# Mutating a minibinder against a MoaD/ThiS family protein

The target was a bacterial MoaD/ThiS family protein.

Target sequence: MAFVLTFVGPISRPSPERVTSAQAQGSFPTVEALLAHLGYQPVQFPHIAVLSDGVRLHALDPVPTDGELVVMVPTGGG

Starting binder sequence: DKEEKREIKRLVIEIYEEVSTNFSKARKQGDKNKPLRMKAALDKFDRKTRNLKKNNKKDLERVRKAGDELLDEMRRILQ

This is the structural model for those sequences.
Amino acid sequence: MAFVLTFVGPISRPSPERVTSAQAQGSFPTVEALLAHLGYQPVQFPHIAVLSDGVRLHALDPVPTDGELVVMVPTGGG
Amino acid sequence: DKEEKREIKRLVIEIYEEVSTNFSKARKQGDKNKPLRMKAALDKFDRKTRNLKKNNKKDLERVRKAGDELLDEMRRILQ
Repeated sequence: MAFVLTFVGPISRPSPERVTSAQAQGSFPTVEALLAHLGYQPVQFPHIAVLSDGVRLHALDPVPTDGELVVMVPTGGG
Repeated sequence: DKEEKREIKRLVIEIYEEVSTNFSKARKQGDKNKPLRMKAALDKFDRKTRNLKKNNKKDLERVRKAGDELLDEMRRILQ
């Protein structure tokens, strides 16, 4: 079972196709790899938080393969 | 147990939404050091809440305390 992405706040939304593709792939070695797949640019990465069960993942952490992942821009860079 | 876990998720989202508002206020004030100071405070929050101990009641209290400290510091920076 793959993770489910939820976007909260003023972050630009990826296309539905990119979201579906990311969830179908289901495994990313780093948070940065997931963000690149979703279409975000590297300059945006430090401003984007990916939360797993309320815990912000580090940029180089592997992405959990299931559960809800919440994507936000707490520093307002989005 | 599941209730506390859901509350932690909700609380962190709420904290991050208020953080985003405070960053916007700081940028509008024009002092470029304020967003940098806020980023340091946010990094501390992220570190304090990165490795929760899987005791959902204590984890919730840790997130609440760290969140209060973060938001209080951001309000002081905005003054």

None of these binders was made or assayed; the structures and binding effects alike were computed.

## Contacts along helices 1 and 2

Trial 1. According to the prediction, Y16->Q/R27->Y/N33->E made the binder far worse at holding the target. On binder helix 1, Y16 had rested against target A49, L51, M72 and P74, and R27 had hydrogen-bonded to the backbone of target T75. N33, on helix 2, had no consistent partner. The variant could not be placed reliably. Polar glutamine probably suited that nonpolar patch poorly, but its effect was not isolated.

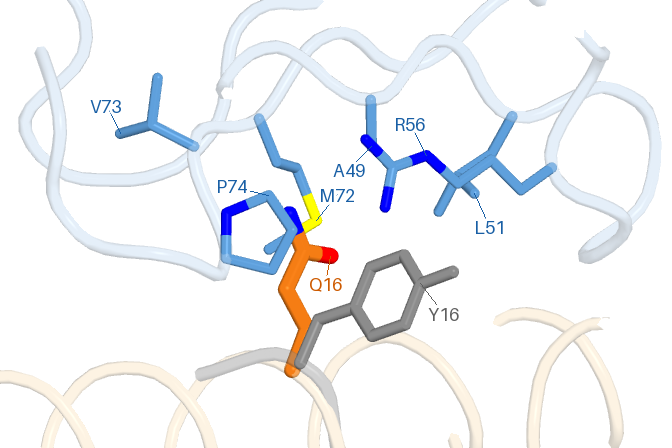
Y16->Q laid onto the earlier pose, with the old side chain gray, the new one orange, and target residues including A49, L51, M72 and P74 blue. The close-ups each come from a single predicted structure, whose polar contacts are dashed; only those that persist from model to model count as bonds in the text.

Trial 2. The R50->F variant's predicted affinity was far lower than that of the starting design, still the best design so far. On binder helix 2, R50 had leaned on target H58 and formed a salt bridge with target D61. Phenylalanine put a rigid, uncharged ring at this polar spot, and no dependable binding mode emerged.

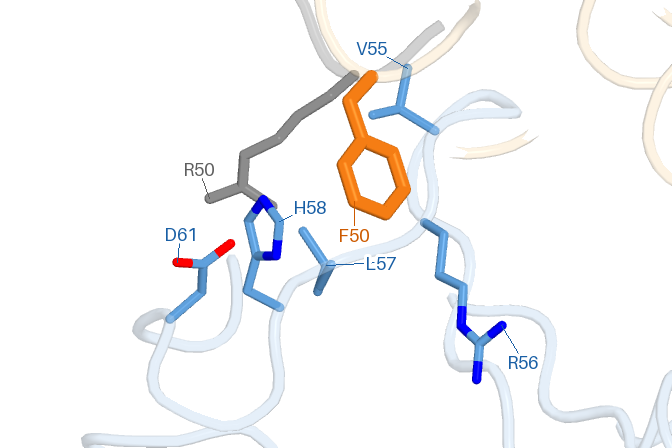
R50->F beside target V55, R56, H58 and D61.

Trial 3. The R27->F/L42->M variant was predicted to associate far less readily than the starting design. Its position on the target was uncertain. Phenylalanine could not replace the hydrogen bond from R27 to target T75, and methionine may have disturbed the fit of helix 2's L42 against target P74.

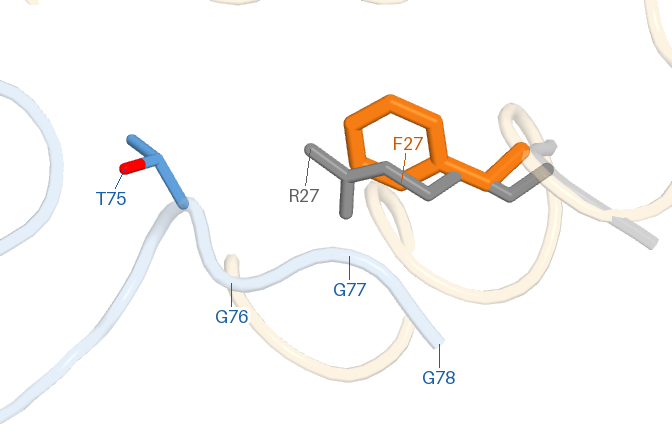
R27->F beside target T75 through G78.

Trial 4. For R27->L alone, the computed binding outlook was negative. Leucine only grazed target G76, and the hydrogen bond to target T75 was gone. Binder I13 also lost target M72, and binder S20 lost its backbone hydrogen bond with target P74. The target's glycine-rich tail offered mostly backbone groups, which plausibly suited a long hydrogen-bond donor better than a hydrocarbon.

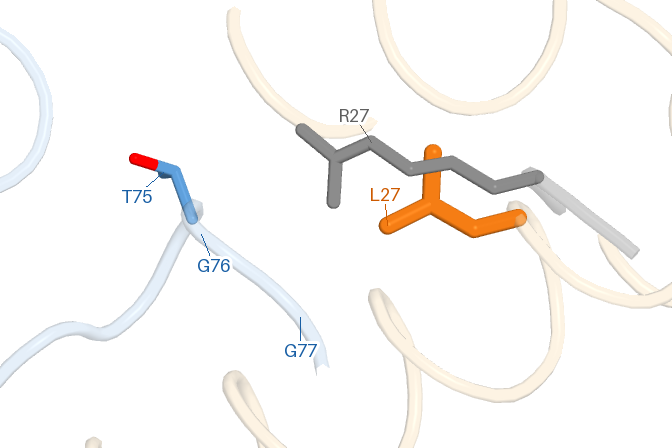
R27->L beside target T75, G76 and G77.

Trial 5. Applied to the starting design, K9->S/Y16->F strongly disfavored predicted binding. No trustworthy complex resulted. On binder helix 1, K9 had lain against target D53 and paired with the charge of target E68, which short, neutral serine could not do. Phenylalanine kept the ring of Y16 but dropped its hydroxyl. Either loss could have mattered.

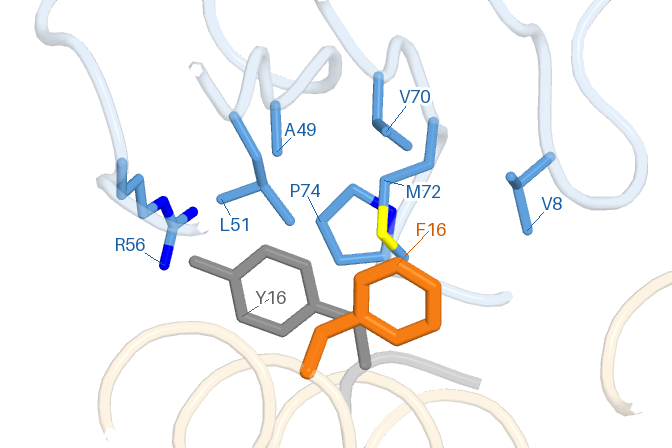
Y16->F among target A49, L51, R56, M72 and P74.

## Around the target's strands and the loop from D53 to H58

Trial 6. The prediction was that K53->H made the binder better at holding the target than the starting design. Neither lysine nor histidine at this helix 2 position kept a stable contact with the target, so the contacts did not explain the gain. The mutation was carried forward.

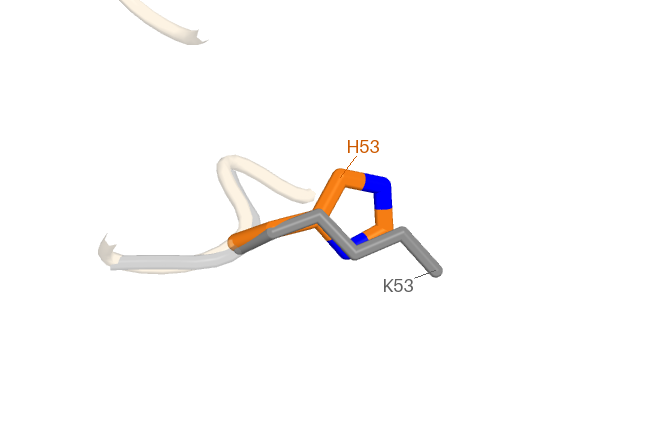
K53->H, with no target residue near enough to be drawn.

Trial 7. The I13->F variant's modelled affinity was far lower than that of the best design so far. On binder helix 1, I13 had nestled against the target's strand residues V70 and M72, whereas the variant found no convincing placement. Both side chains were hydrophobic, which suggested that the larger, flat ring did not fit.

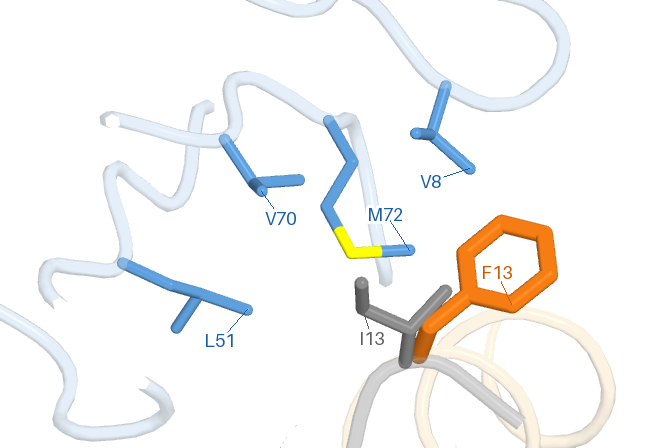
I13->F facing target V8, L51, V70 and M72.

Trial 8. The S24->G/R50->I variant was expected to associate about as readily as the best design so far, and was not kept. On binder helix 1, S24 had sat against target G77, while glycine only brushed the tail. Isoleucine gave up the contacts of R50 with target H58 and D61 and skimmed target V55 and R56. Binder L52 lost target V55, but binder R27 gained a hydrogen bond to the backbone of target G77. The salt bridge thus seemed dispensable here, so the ring's shape may have mattered in trial 2, although compensation by S24->G remained possible.

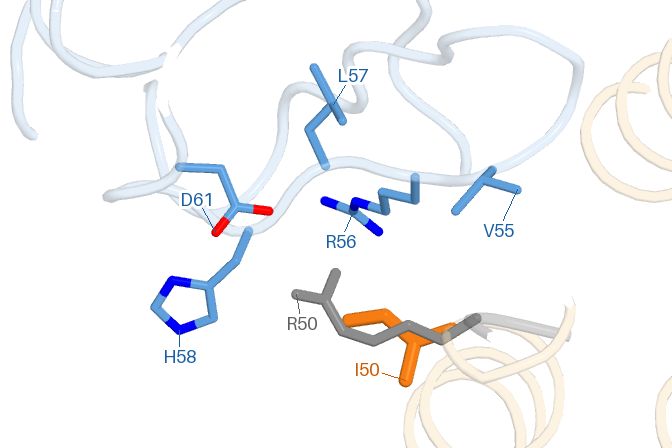
R50->I beside target V55, R56, H58 and D61.

Trial 9. For Y16->L/R50->L, the predicted binding outlook was strongly negative. The binder had no well-defined position on the target. Since a similar side chain had been tolerated at binder position 50 in trial 8, suspicion fell on position 16, where leucine may have covered too little of the target's nonpolar patch. Neither mutation was tried alone.

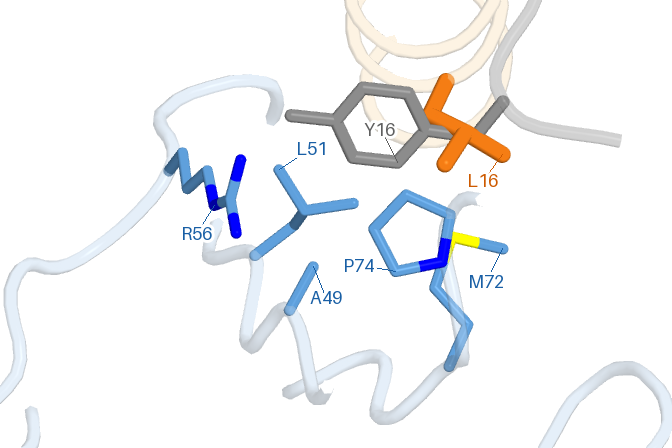
Y16->L among target A49, L51, M72 and P74.

## The target's tail and the helix 2 flank

Trial 10. Applied to the best design so far, S20->M strongly disfavored modelled binding. On binder helix 1, S20 had lain against target P74, shared a backbone-to-backbone hydrogen bond with it, and bonded to the backbone of target G77. Methionine contacted target M72 and P74 but made neither bond. Binder I13 and V19 also lost target M72 and P74, respectively, as though methionine had crowded out its neighbors.

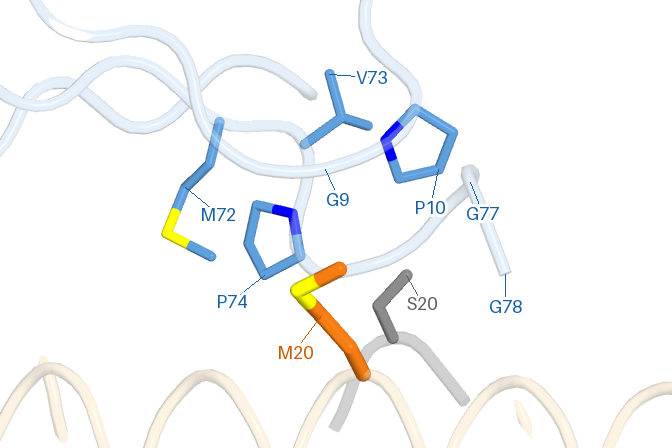
S20->M near target P10, M72, P74 and G77.

Trial 11. By the prediction, K5->Y/R27->Q/L42->W left the binder far worse at holding the target. Binder K5, on helix 1, had only light contact with target D53, as did binder L42 with target P74 and T75. Glutamine may have been too short to reach the backbone of target T75, or tryptophan too bulky beside the tail. With no reliable complex, the causes stayed unresolved.

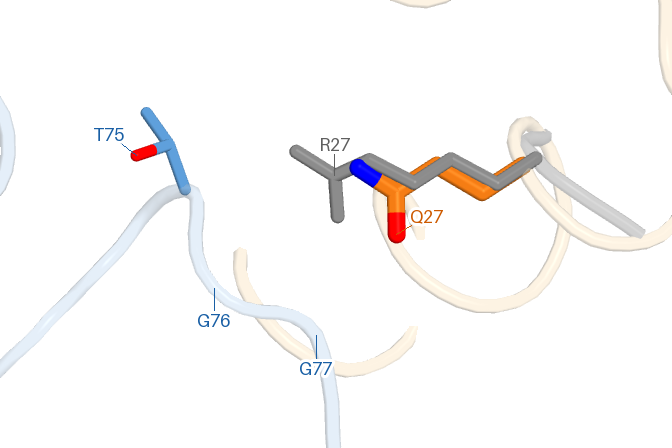
R27->Q laid onto the earlier pose, beside target T75, G76 and G77.

Trial 12. The F23->M/D46->N/R50->M variant's computed affinity was far lower than that of the best design so far. Binder F23, on helix 1, had covered target T75, while D46 and R50, on helix 2, had formed salt bridges with target R56 and D61. The ring and both charges went at once, and no clear binding mode remained, so no single mutation could be blamed.

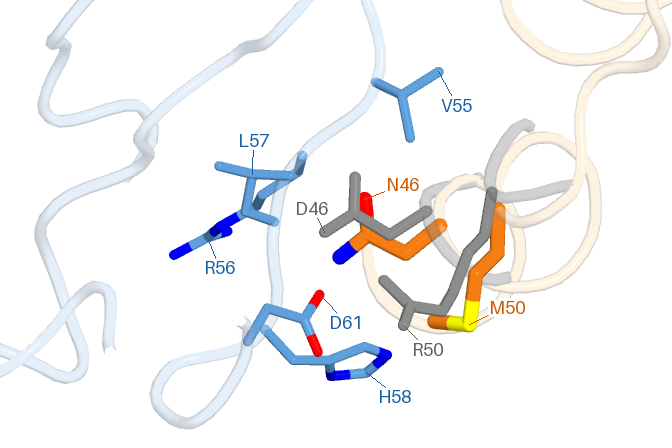
D46->N/R50->M laid onto the earlier pose, beside target R56, H58 and D61.

Trial 13. The R27->N/K65->A/D72->A variant was predicted to associate less readily than the best design so far. Asparagine scarcely reached target T75 and lacked the hydrogen bond of R27, and binder S20 lost its backbone bond with target P74. Binder positions 65 and 72, on helix 3, had no lasting target contact before or after. The resemblance to trial 4 pointed toward position 27, where polarity without length seemed insufficient.

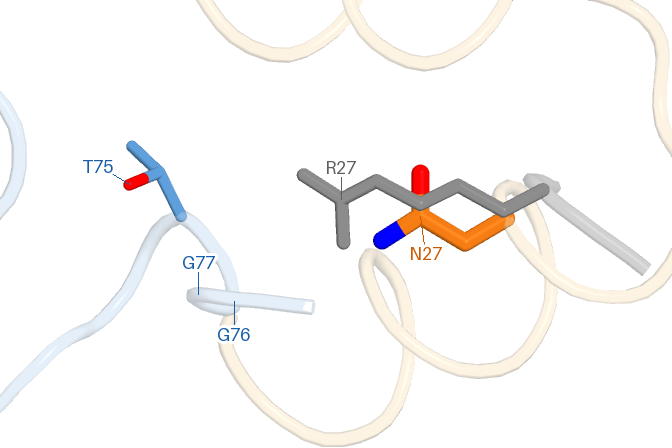
R27->N beside target T75, G76 and G77.

Trial 14. For R27->N/D31->S/L36->A, the modelled binding outlook was negative. This time asparagine made no consistent contact in place of the bond to target T75. Binder Y16 picked up target R56, but binder I13 lost target M72. Positions 31, in a binder loop, and 36, on helix 2, had no regular partner in either form, again leaving the loss of R27 the likeliest cause.

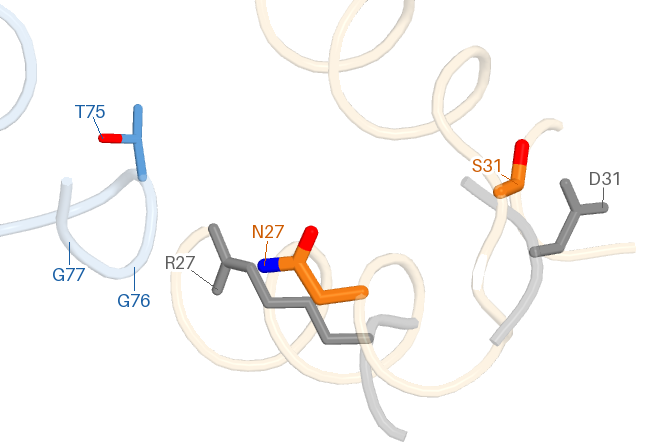
R27->N/D31->S with target T75, G76 and G77.

Trial 15. Applied to the best design so far, K39->F/K58->R/D59->T strongly favored predicted binding. On binder helix 2, K39 had only grazed target T75, whereas phenylalanine settled against target P46 and T75. In a binder loop, R58 hydrogen-bonded to the backbone of target D53, where lysine had found no stable partner; position 59 had none before or after. Helix 2 contacts also shifted: binder D46 lay against target R56, and binder R50 and H53 replaced L52 against target V55, with R50 leaving target H58. Added nonpolar contact and a new backbone anchor could both have helped, but neither was isolated. All three mutations were carried forward.

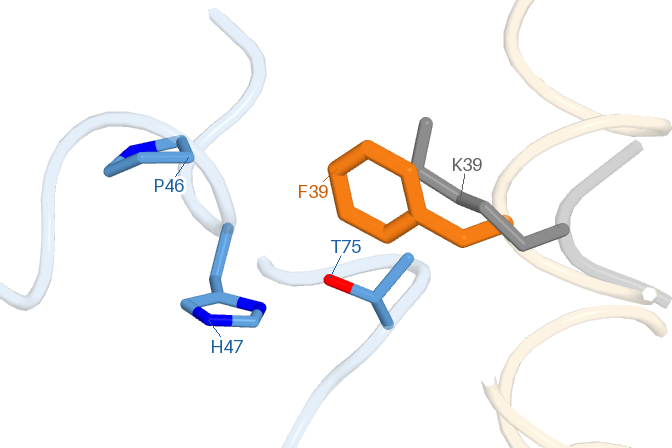
K39->F beside target P46, H47 and T75.

Trial 16. According to the prediction, S20->E/S24->Q made the binder better at holding the target than the best design so far, and both mutations were kept. Glutamate retained serine's packing and backbone hydrogen bond with target P74. Glutamine lightly met target G77, where binder S24 by then had no steady partner. These small differences did not clearly explain the gain. They did suggest that length alone had not been methionine's problem at position 20.

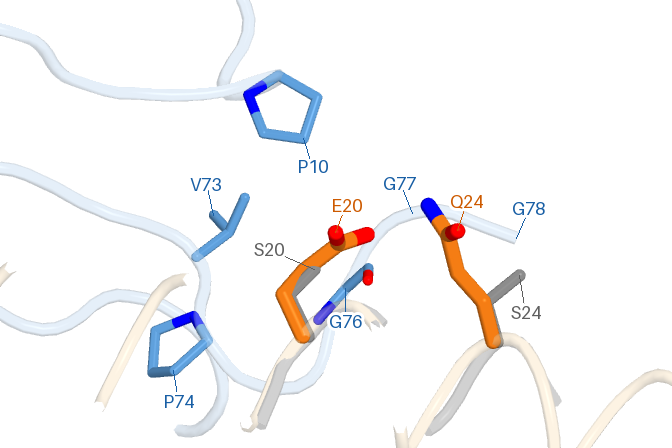
S20->E/S24->Q near target P10, P74, G76 and G77.

## The whole interface

The best design overall combined S20->E/S24->Q/K39->F/K53->H/K58->R/D59->T. It was predicted to bind far better than the starting design, with a confidently modelled interface.

Final binder sequence: DKEEKREIKRLVIEIYEEVETNFQKARKQGDKNKPLRMFAALDKFDRKTRNLHKNNKRTLERVRKAGDELLDEMRRILQ

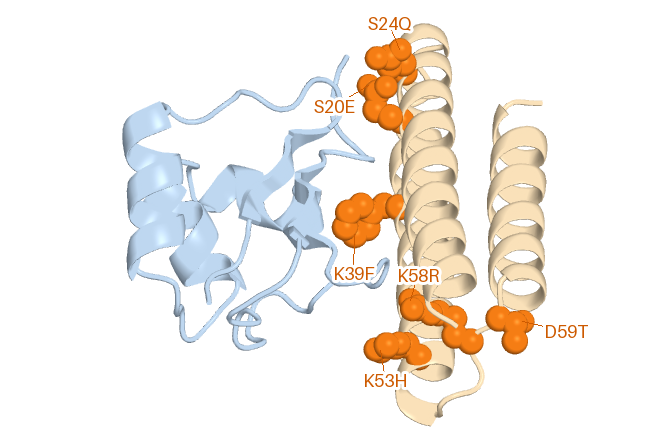
The final complex, with the target pale blue, the binder pale orange, and side chains that differ from the start as orange spheres.

The predictions favored a closely fitted nonpolar center on binder helix 1: V12 against target L51 and G54, I13 against target V70 and M72, and the ring of Y16 across target A49, L51, M72 and P74. At the tail, they favored binder V19 and L42 around target P74, aromatic F23 and F39 against target T75, and arginine at binder position 27 reaching that threonine's backbone. Binder position 20 accepted serine or glutamate, both polar and both preserving the backbone bond with target P74.

At the edges, the favored design paired binder K9 with target E68 and binder D46 with target R56. Binder R50 and H53 rested on target V55, while binder R50 and R58 hydrogen-bonded to the backbone of target R56 and D53, respectively.

The predictions argued most directly against phenylalanine at binder position 13 or 50, methionine at 20 and leucine at 27. Every other variant that replaced R27, and every one that replaced Y16, also lost predicted binding, though always alongside other mutations. Overall, they favored keeping the nonpolar center and the tail's backbone bonds intact while adding contacts around them.